# Fitting a minibinder to a Bacteroidota 3'-5' exonuclease

How can a small helical protein cover greasy side chains while accommodating the charges around them? This site on a Bacteroidota 3'-5' exonuclease poses that problem, with hydrophobic strand residues lying among arginines, histidines and a partly acidic tail. Every structure and verdict here comes from computation, not from measurement.

Target: MSKRHFIIYDLEATCWRSRAPKRVEVIEIGAVKVNELLEIVDEFCVFVKPTLHPQISKFCTQLTSITQSDVDCAPFFDEAIEAFEDWIDPKVSRAVLMSWGEFDKRQLLTDANLHEIELPWLRYHACLQHHYSRWKGSKNQIGLKSAMELEGLSYAGTQHRAIEDARNMAQLFRVIAEPMDLVNPK

Starting binder: MDFDDMTPSELAELVANHDFSGLSSKEIKEKFSPEVIDLLTILAVSPELKGKEKVLEKLEKIIDKFQQ

In silico complex, binder last:
């Protein structure tokens, strides 16, 4: 009997203050696994070594706290995404991936294309930001930190890492999932 | 009717009571927004649809055609 998991995840990618190249690349995958009872049951975090632009900008390190050493010691995307898939374990459990915004799915697909990889398990994916904003009656997209404040939660962490965002998003999800009808729709 | 304002439960009832099997991928993309497809993927993995295999089949067909 397969179990359902909510895979709450976030990415960090290469970034530049100005004159950014056409493509940014994933440099961190951070995720939290939430079960049907809304319990946090596991975490995943991996750094990813970029291929097109292997030198991390000073701006990127300042924004993300991810250093050149972090990515130099990391696997490339193909190995990193295989580890992420193994951790999700889609053959054993039913999973829906959830990110806050649309960037993360698009970036996974972009990097997968660069490495000639198919991610069929990504077909089950939802971006929470849009649904949360509509649920609150807002015409504007509500950021993760603001959404947490509206729900009486405080953002934990100061390093602006993908795993920190995933953890905070998971805490928010545990509060909003039932009132937003996301767990057991009738 | 605007599907974008429907809750997941309302969308489940919509899919259960309507037949979209004759629509092409183009017609599905015109009828369903990406945001609504997100909610359909949540429904497709929901344990509440266990034992409602016909509804699950309908959901999977809509999702598959949208992603073509």
């Amino acid at each position: 009997m397969s179990k359902r998991h909510f895979i709450i995840y976030d990415l960090e990618a290469t970034c530049w203050r100005s004159r950014a190249p056409k493509r940014v690349e994933v440099i961190e995958i951070g995720a939290v696994k939430v079960n049907e009872l809304l319990e946090i049951v596991d975490e995943f975090c991996v750094f990813v070594k970029p291929t097109l632009h292997p030198q991390i900008s000073k701006f990127c390190t300042q924004l993300t706290s991810i250093t050149q050493s972090d990515v130099d010691c990391a696997p490339f995307f193909d190995e990193a995404i295989e580890a992420f898939e193994d951790w999700i374990d889609p053959k054993v459990s039913r999973a829906v991936l959830m990110s806050w915004g649309e960037f993360d799915k698009r970036q996974l697909l972009t990097d997968a294309n660069l490495h000639e990889i198919e991610l069929p398990w990504l077909r089950y994916h939802a971006c929470l930001q849009h649904h949360y904003s509509r649920w609150k009656g807002s015409k504007n997209q509500i950021g993760l930190k603001s959404a947490m404040e509206l729900e009486g939660l405080s953002y934990a962490g100061t390093q602006h890492r993908a795993i920190e965002d995933a953890r905070n998003m998971a805490q928010l999800f545990r509060v909003i999932a039932e009132p937003m009808d996301l767990v057991n729709p009738k | 009717m605007d599907f974008d304002d429907m809750t997941p439960s309302e969308l489940a009832e919509l899919v259960a009571n309507h037949d979209f099997s004759g629509l092409s991928s183009k017609e599905i993309k015109e009828k369903f927004s990406p945001e609504v497809i997100d909610l359909l993927t949540i429904l497709a993995v929901s344990p509440e649809l266990k034992g409602k295999e016909k509804v699950l089949e309908k959901l999977e067909k809509i999702i598959d055609k949208f992603q073509q």

Mutated residues are always the binder's, and the partners they touch are the target's.

## 1. Asp38Leu/Leu43Val/Val45Ile/Asp64Gln

In the binder's third helix, Asp38 hydrogen-bonds to the Cys127 backbone, Leu43 touches Pro185, and Val45 meets Arg4, Val96 and Tyr124. Asp64, in the fourth, pairs with Arg123. Do these mutations favour binding or disfavour it?

Prediction: they strongly disfavour it. No reliable pose emerges. Giving up two polar anchors may contribute, but no single mutation can be blamed.

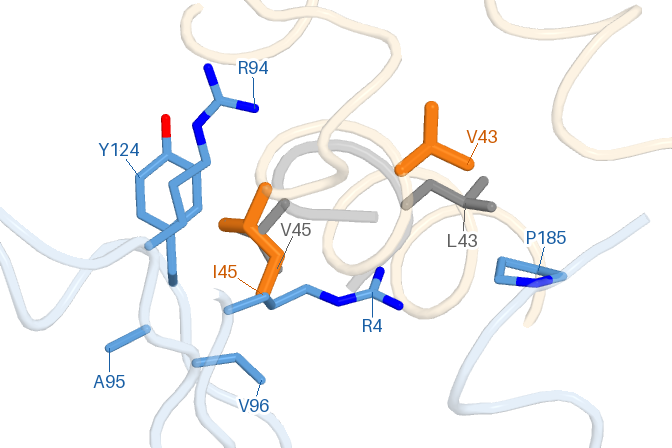
Val45Ile and Leu43Val near Val96, Tyr124 and Pro185, with old side chains gray, new ones orange and target residues blue. Only one of the repeated predictions is pictured each time, with dashes for its possible hydrogen bonds; only those that persist from model to model count as bonds in the text.

## 2. Glu57Lys/Gln67His

Both sit in the fourth helix, where Glu57 has no lasting partner and Gln67 touches Arg123 and hydrogen-bonds to its backbone. Is this a gain or a loss?

Prediction: a gain, and the new running best. His67 lies against Arg123 without the hydrogen bond, and Lys57 finds no partner. These contacts do not explain the improvement.

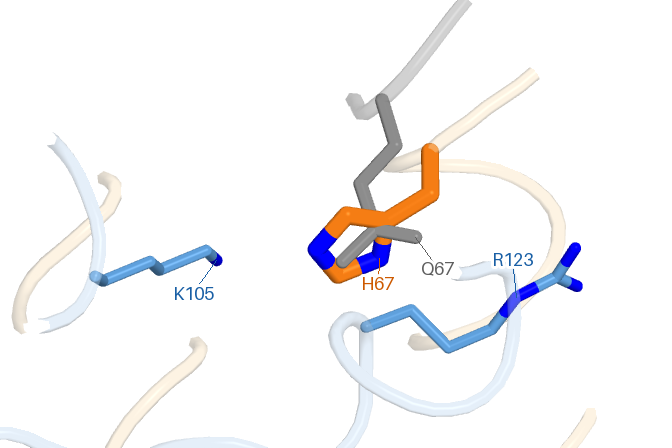
Gln67His beside Lys105 and Arg123.

## 3. Pro8Ala

Pro8, in the first helix, rests against Asp181. With alanine, is binding more or less avid?

Prediction: less avid. Ala8 still touches Asp181, but binder Ser9 leaves Pro185. Proline's rigid ring may help position this helix.

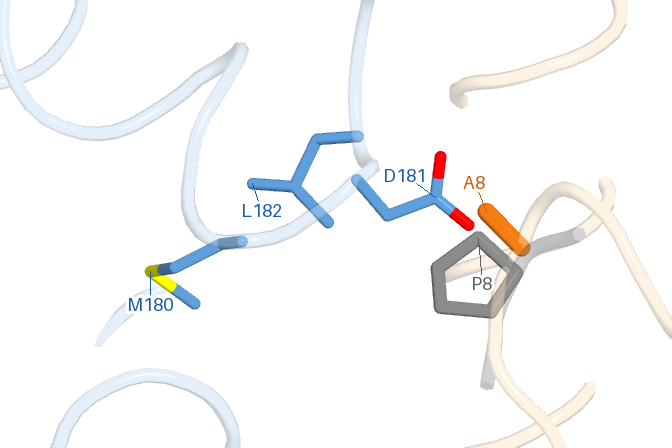
Pro8Ala with Met180, Asp181 and Leu182.

## 4. Glu13Asp/His18Asn/Glu48Leu/Leu56Tyr

Glu13 and His18 lack steady partners. Loop residue Glu48 touches Asn184 and Pro185, while Leu56, in the fourth helix, grazes Arg4 and Arg94. Is binding favoured or disfavoured?

Prediction: favoured, so all four join the running best. Leu48 spreads along the tail from Leu182 to Pro185, Tyr56 settles against Arg94, and the other two remain unengaged. Nonpolar cover for the tail plausibly helps, though no mutation is isolated.

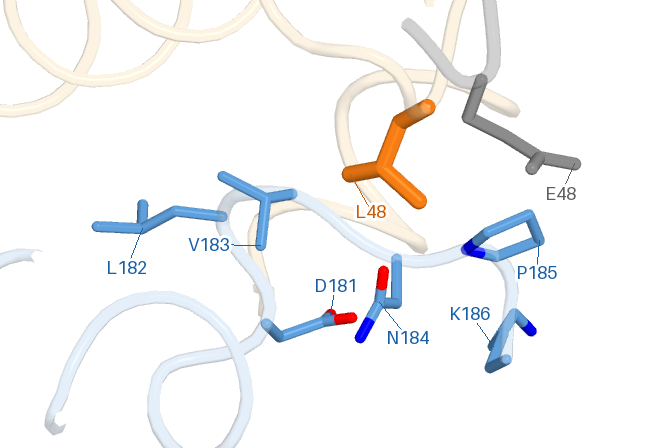
Glu48Leu along the target's tail, from Asp181 to Lys186.

## 5. Ile63Tyr

Ile63, in the fourth helix, leans on Tyr124. Would you call tyrosine here a gain or a loss?

Prediction: a large loss. Tyr63 keeps the same partner, so the contacts offer no explanation. Perhaps the longer, rigid side chain fits poorly.

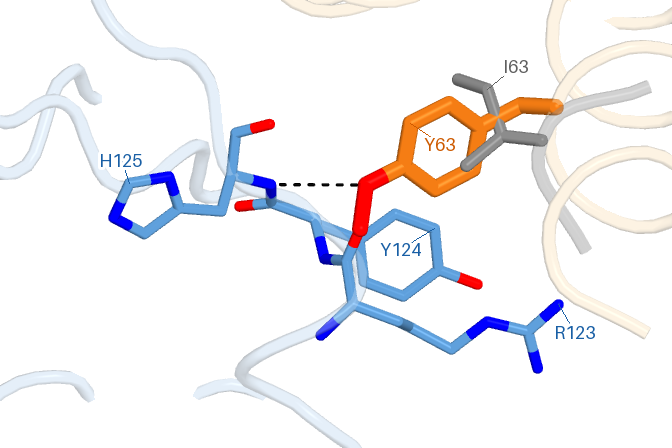
Ile63Tyr beside Arg123, Tyr124 and His125.

## 6. Glu53Gln/Tyr56Phe

Both fourth-helix residues meet Arg94, Glu53 through a salt bridge and Tyr56 through packing. Does the variant bind more or less avidly?

Prediction: far less avidly. Phe56 still touches Arg94, but neutral Gln53 disengages. The missing charge pair is the likelier cause, although tyrosine's hydroxyl disappears too.

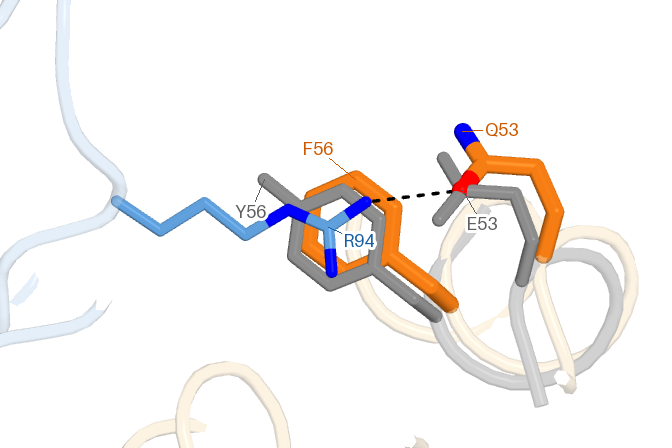
Glu53Gln and Tyr56Phe beside Arg94.

## 7. Asp38Ser

Asp38 touches Ala126 and His131 and hydrogen-bonds to the Cys127 backbone. Does serine favour binding or disfavour it?

Prediction: neither, it seems, and Asp38 stays. Ser38 hydrogen-bonds to His131 instead, suggesting that a small polar group can serve without a charge.

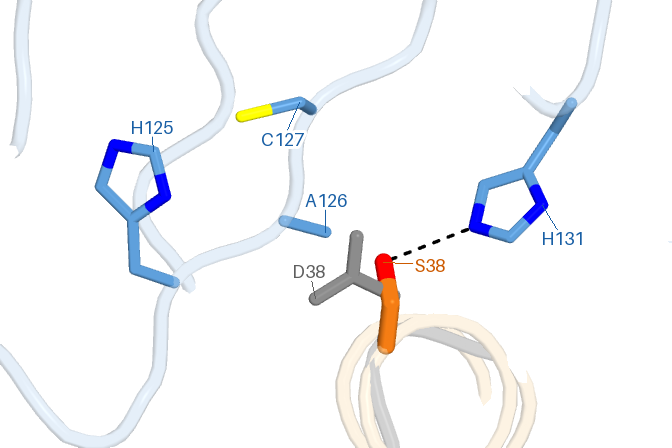
Asp38Ser near Ala126, Cys127 and His131.

## 8. Glu35Tyr/Ile42Leu/Lys50Leu/Gly51Ala

In the third helix, Glu35 touches His130, and Ile42 nestles among Met98, Ala126 and Leu182. Loop residues Lys50 and Gly51 brush Arg4, and Lys50 also brushes Glu36. Gain or loss?

Prediction: a heavy loss. Tyr35 adds His131 and Arg134, Leu50 lies against Arg4 and Glu36, and Ala51 has no partner. Leu42 trades Met98 for Phe6, while binder Val45 leaves Arg94 and Ala95. Disturbed central packing may outweigh the additions.

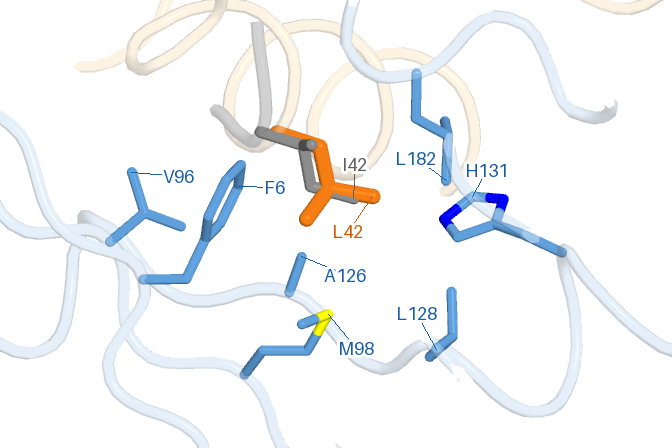
Ile42Leu among Phe6, Met98, Ala126 and Leu182.

## 9. Pro8Gly/Asp13Tyr/Ile42Leu/Pro47Arg

Pro8 touches Asp181 and Leu182, Asp13 is unengaged, Ile42 occupies its hydrophobic patch, and loop residue Pro47 meets Glu36 and Val183. Is binding now more or less avid?

Prediction: much less avid, with no dependable pose. Replacing two prolines may loosen the backbone, and Ile42Leu recurs, but their effects cannot be separated.

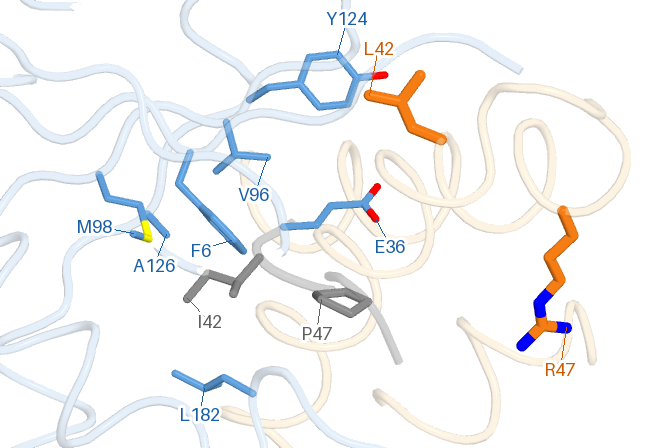
Ile42Leu and Pro47Arg, laid onto the earlier design's pose, near Glu36, Met98 and Leu182.

## 10. Leu43Phe

Leu43 makes only glancing contact with Leu182. Does an aromatic ring favour binding or disfavour it?

Prediction: it disfavours it. Phe43 reaches Leu182 and Pro185, while binder Ser46 switches its hydrogen bond from the Leu182 backbone to that of Val183. The extra bulk may nudge the tail out of place.

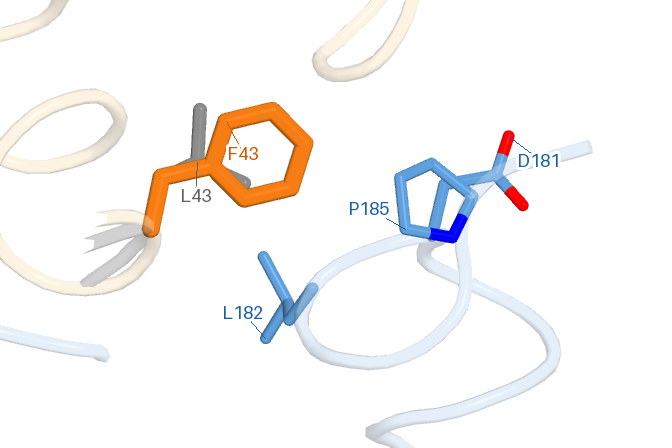
Leu43Phe with Asp181, Leu182 and Pro185.

## 11. Ser46Asn/Lys50Gln/Glu53Phe/Glu60Ile

Loop residue Ser46 hydrogen-bonds to the Leu182 backbone, Lys50 skims Arg4 and Glu36, Glu53 pairs with Arg94, and Glu60 grazes Tyr124. Would you expect a gain or a loss?

Prediction: a large loss. Asn46 bonds to the Val183 backbone instead, and the other three make only faint contact. The Arg94 salt bridge is gone again, a plausible cause among several.

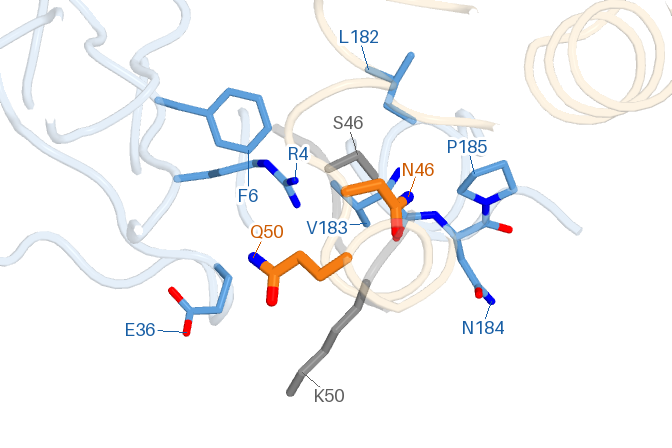
Ser46Asn and Lys50Gln near Arg4, Glu36, Leu182 and Val183.

## 12. Thr41Ile

Thr41, in the third helix, faces Val96, Tyr124 and His125. With isoleucine, is binding more or less avid?

Prediction: less avid. Ile41 touches the same residues. Greater hydrophobicity should suit them, so the trouble is probably lack of room.

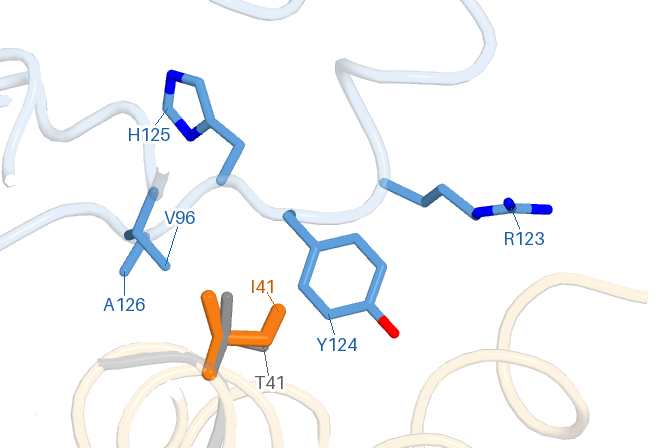
Thr41Ile against Val96, Tyr124 and His125.

## 13. Asp4Tyr/Asp13Trp

Asp4, in the opening loop, hydrogen-bonds to Arg134 through its backbone, and Asp13 has no steady partner. Do these aromatics favour binding or disfavour it?

Prediction: they disfavour it. Tyr4 keeps that bond and adds others to His130 and His131, while Trp13 finds nothing. Removing an acid near Arg134 or exposing tryptophan could be responsible.

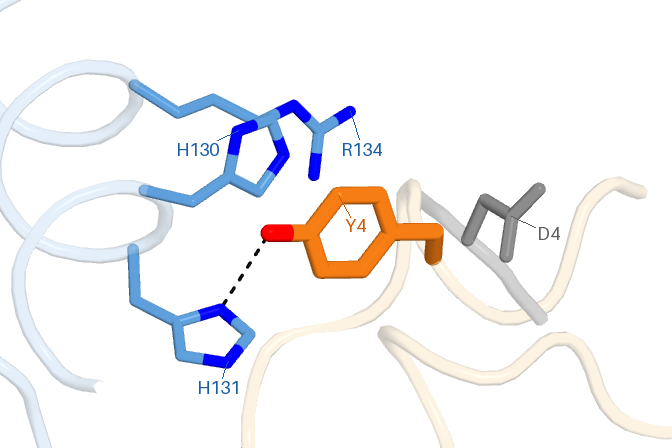
Asp4Tyr beside His130, His131 and Arg134.

## 14. Ser46Tyr/Gly51Phe/Glu53Asp/His67Asp

Ser46 bonds to the Leu182 backbone, Gly51 brushes Arg4, Glu53 pairs with Arg94, and His67 rests on Arg123. Is this variant a gain or a loss?

Prediction: a severe loss, leaving no trustworthy pose. Two rings may crowd the loop, or the shorter Asp53 may miss Arg94, but neither idea is tested alone.

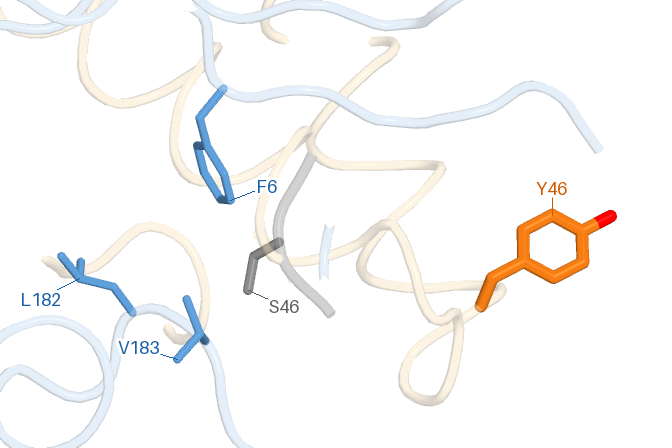
Ser46Tyr, laid onto the earlier design's pose, near Phe6, Leu182 and Val183.

## 15. Thr41Ala

Thr41 still faces Val96, Tyr124 and His125. With alanine, is binding more or less avid?

Prediction: more avid, giving a new running best. Ala41 touches only Tyr124, which binder Ala44 now reaches too. Taken with the isoleucine result, this suggests that a smaller side chain lets the helix seat better.

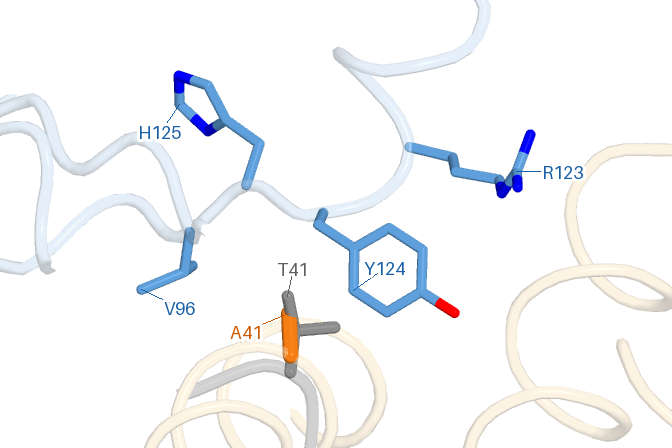
Thr41Ala beside Val96, Tyr124 and His125.

## 16. Asp5Glu/Glu60Lys

Asp5, in the opening loop, forms a salt bridge with Arg134, and Glu60, in the fourth helix, grazes Tyr124. Is binding favoured or disfavoured?

Prediction: apparently neither, so the running best stands. Glu5 preserves the bridge. Lys60 hydrogen-bonds to Tyr124 while binder Ala44 loses touch with it, perhaps an even trade.

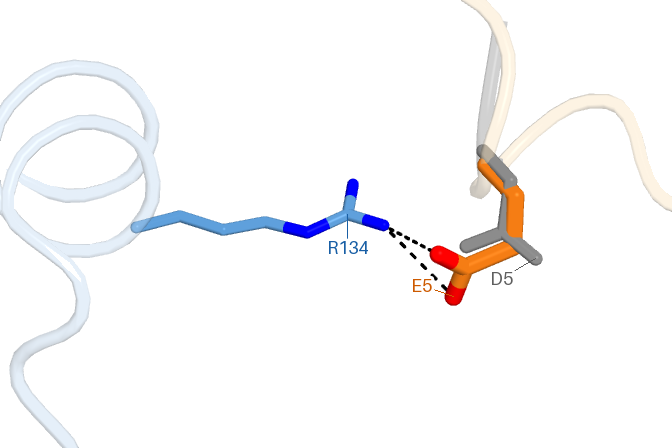
Asp5Glu beside Arg134.

## What this target wants

Design 15 is the overall best, predicted to bind far better than the start. It carries Glu13Asp/His18Asn/Thr41Ala/Glu48Leu/Leu56Tyr/Glu57Lys/Gln67His.

Final binder: MDFDDMTPSELADLVANNDFSGLSSKEIKEKFSPEVIDLLAILAVSPLLKGKEKVYKKLEKIIDKFHQ

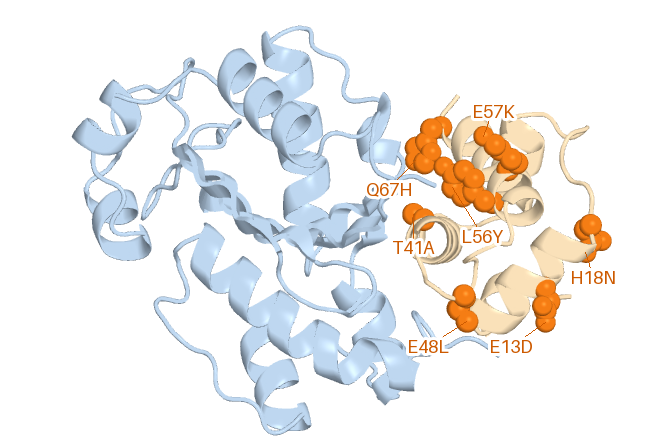
The whole final complex, with the target pale blue, the binder pale orange and side chains that differ from the start as orange spheres.

The predictions favour a compact hydrophobic centre. Binder Ile42 covers Met98, Ala126 and Leu182, binder Val45 covers Phe6 and Val96, and a small residue at binder position 41 faces Tyr124. Against the target's tail, the best model places Pro8, Ser9, Ser46, Pro47 and nonpolar Leu48.

Around that centre, binder acids meet target arginines: Asp5 with Arg134, Glu53 with Arg4 and Arg94, and Asp64 with Arg123. Binder Tyr56 and His67 add rings against Arg94 and Arg123. Position 38 accepts aspartate or serine, and position 5 seems to take either acid.

The predictions argue against enlarging binder positions 41, 43 and 63 or replacing Pro8. Changes to Ile42, Ser46 and Glu53 also look risky, though each is tried only alongside other mutations. On this surface, extra contacts alone do not ensure better predicted binding.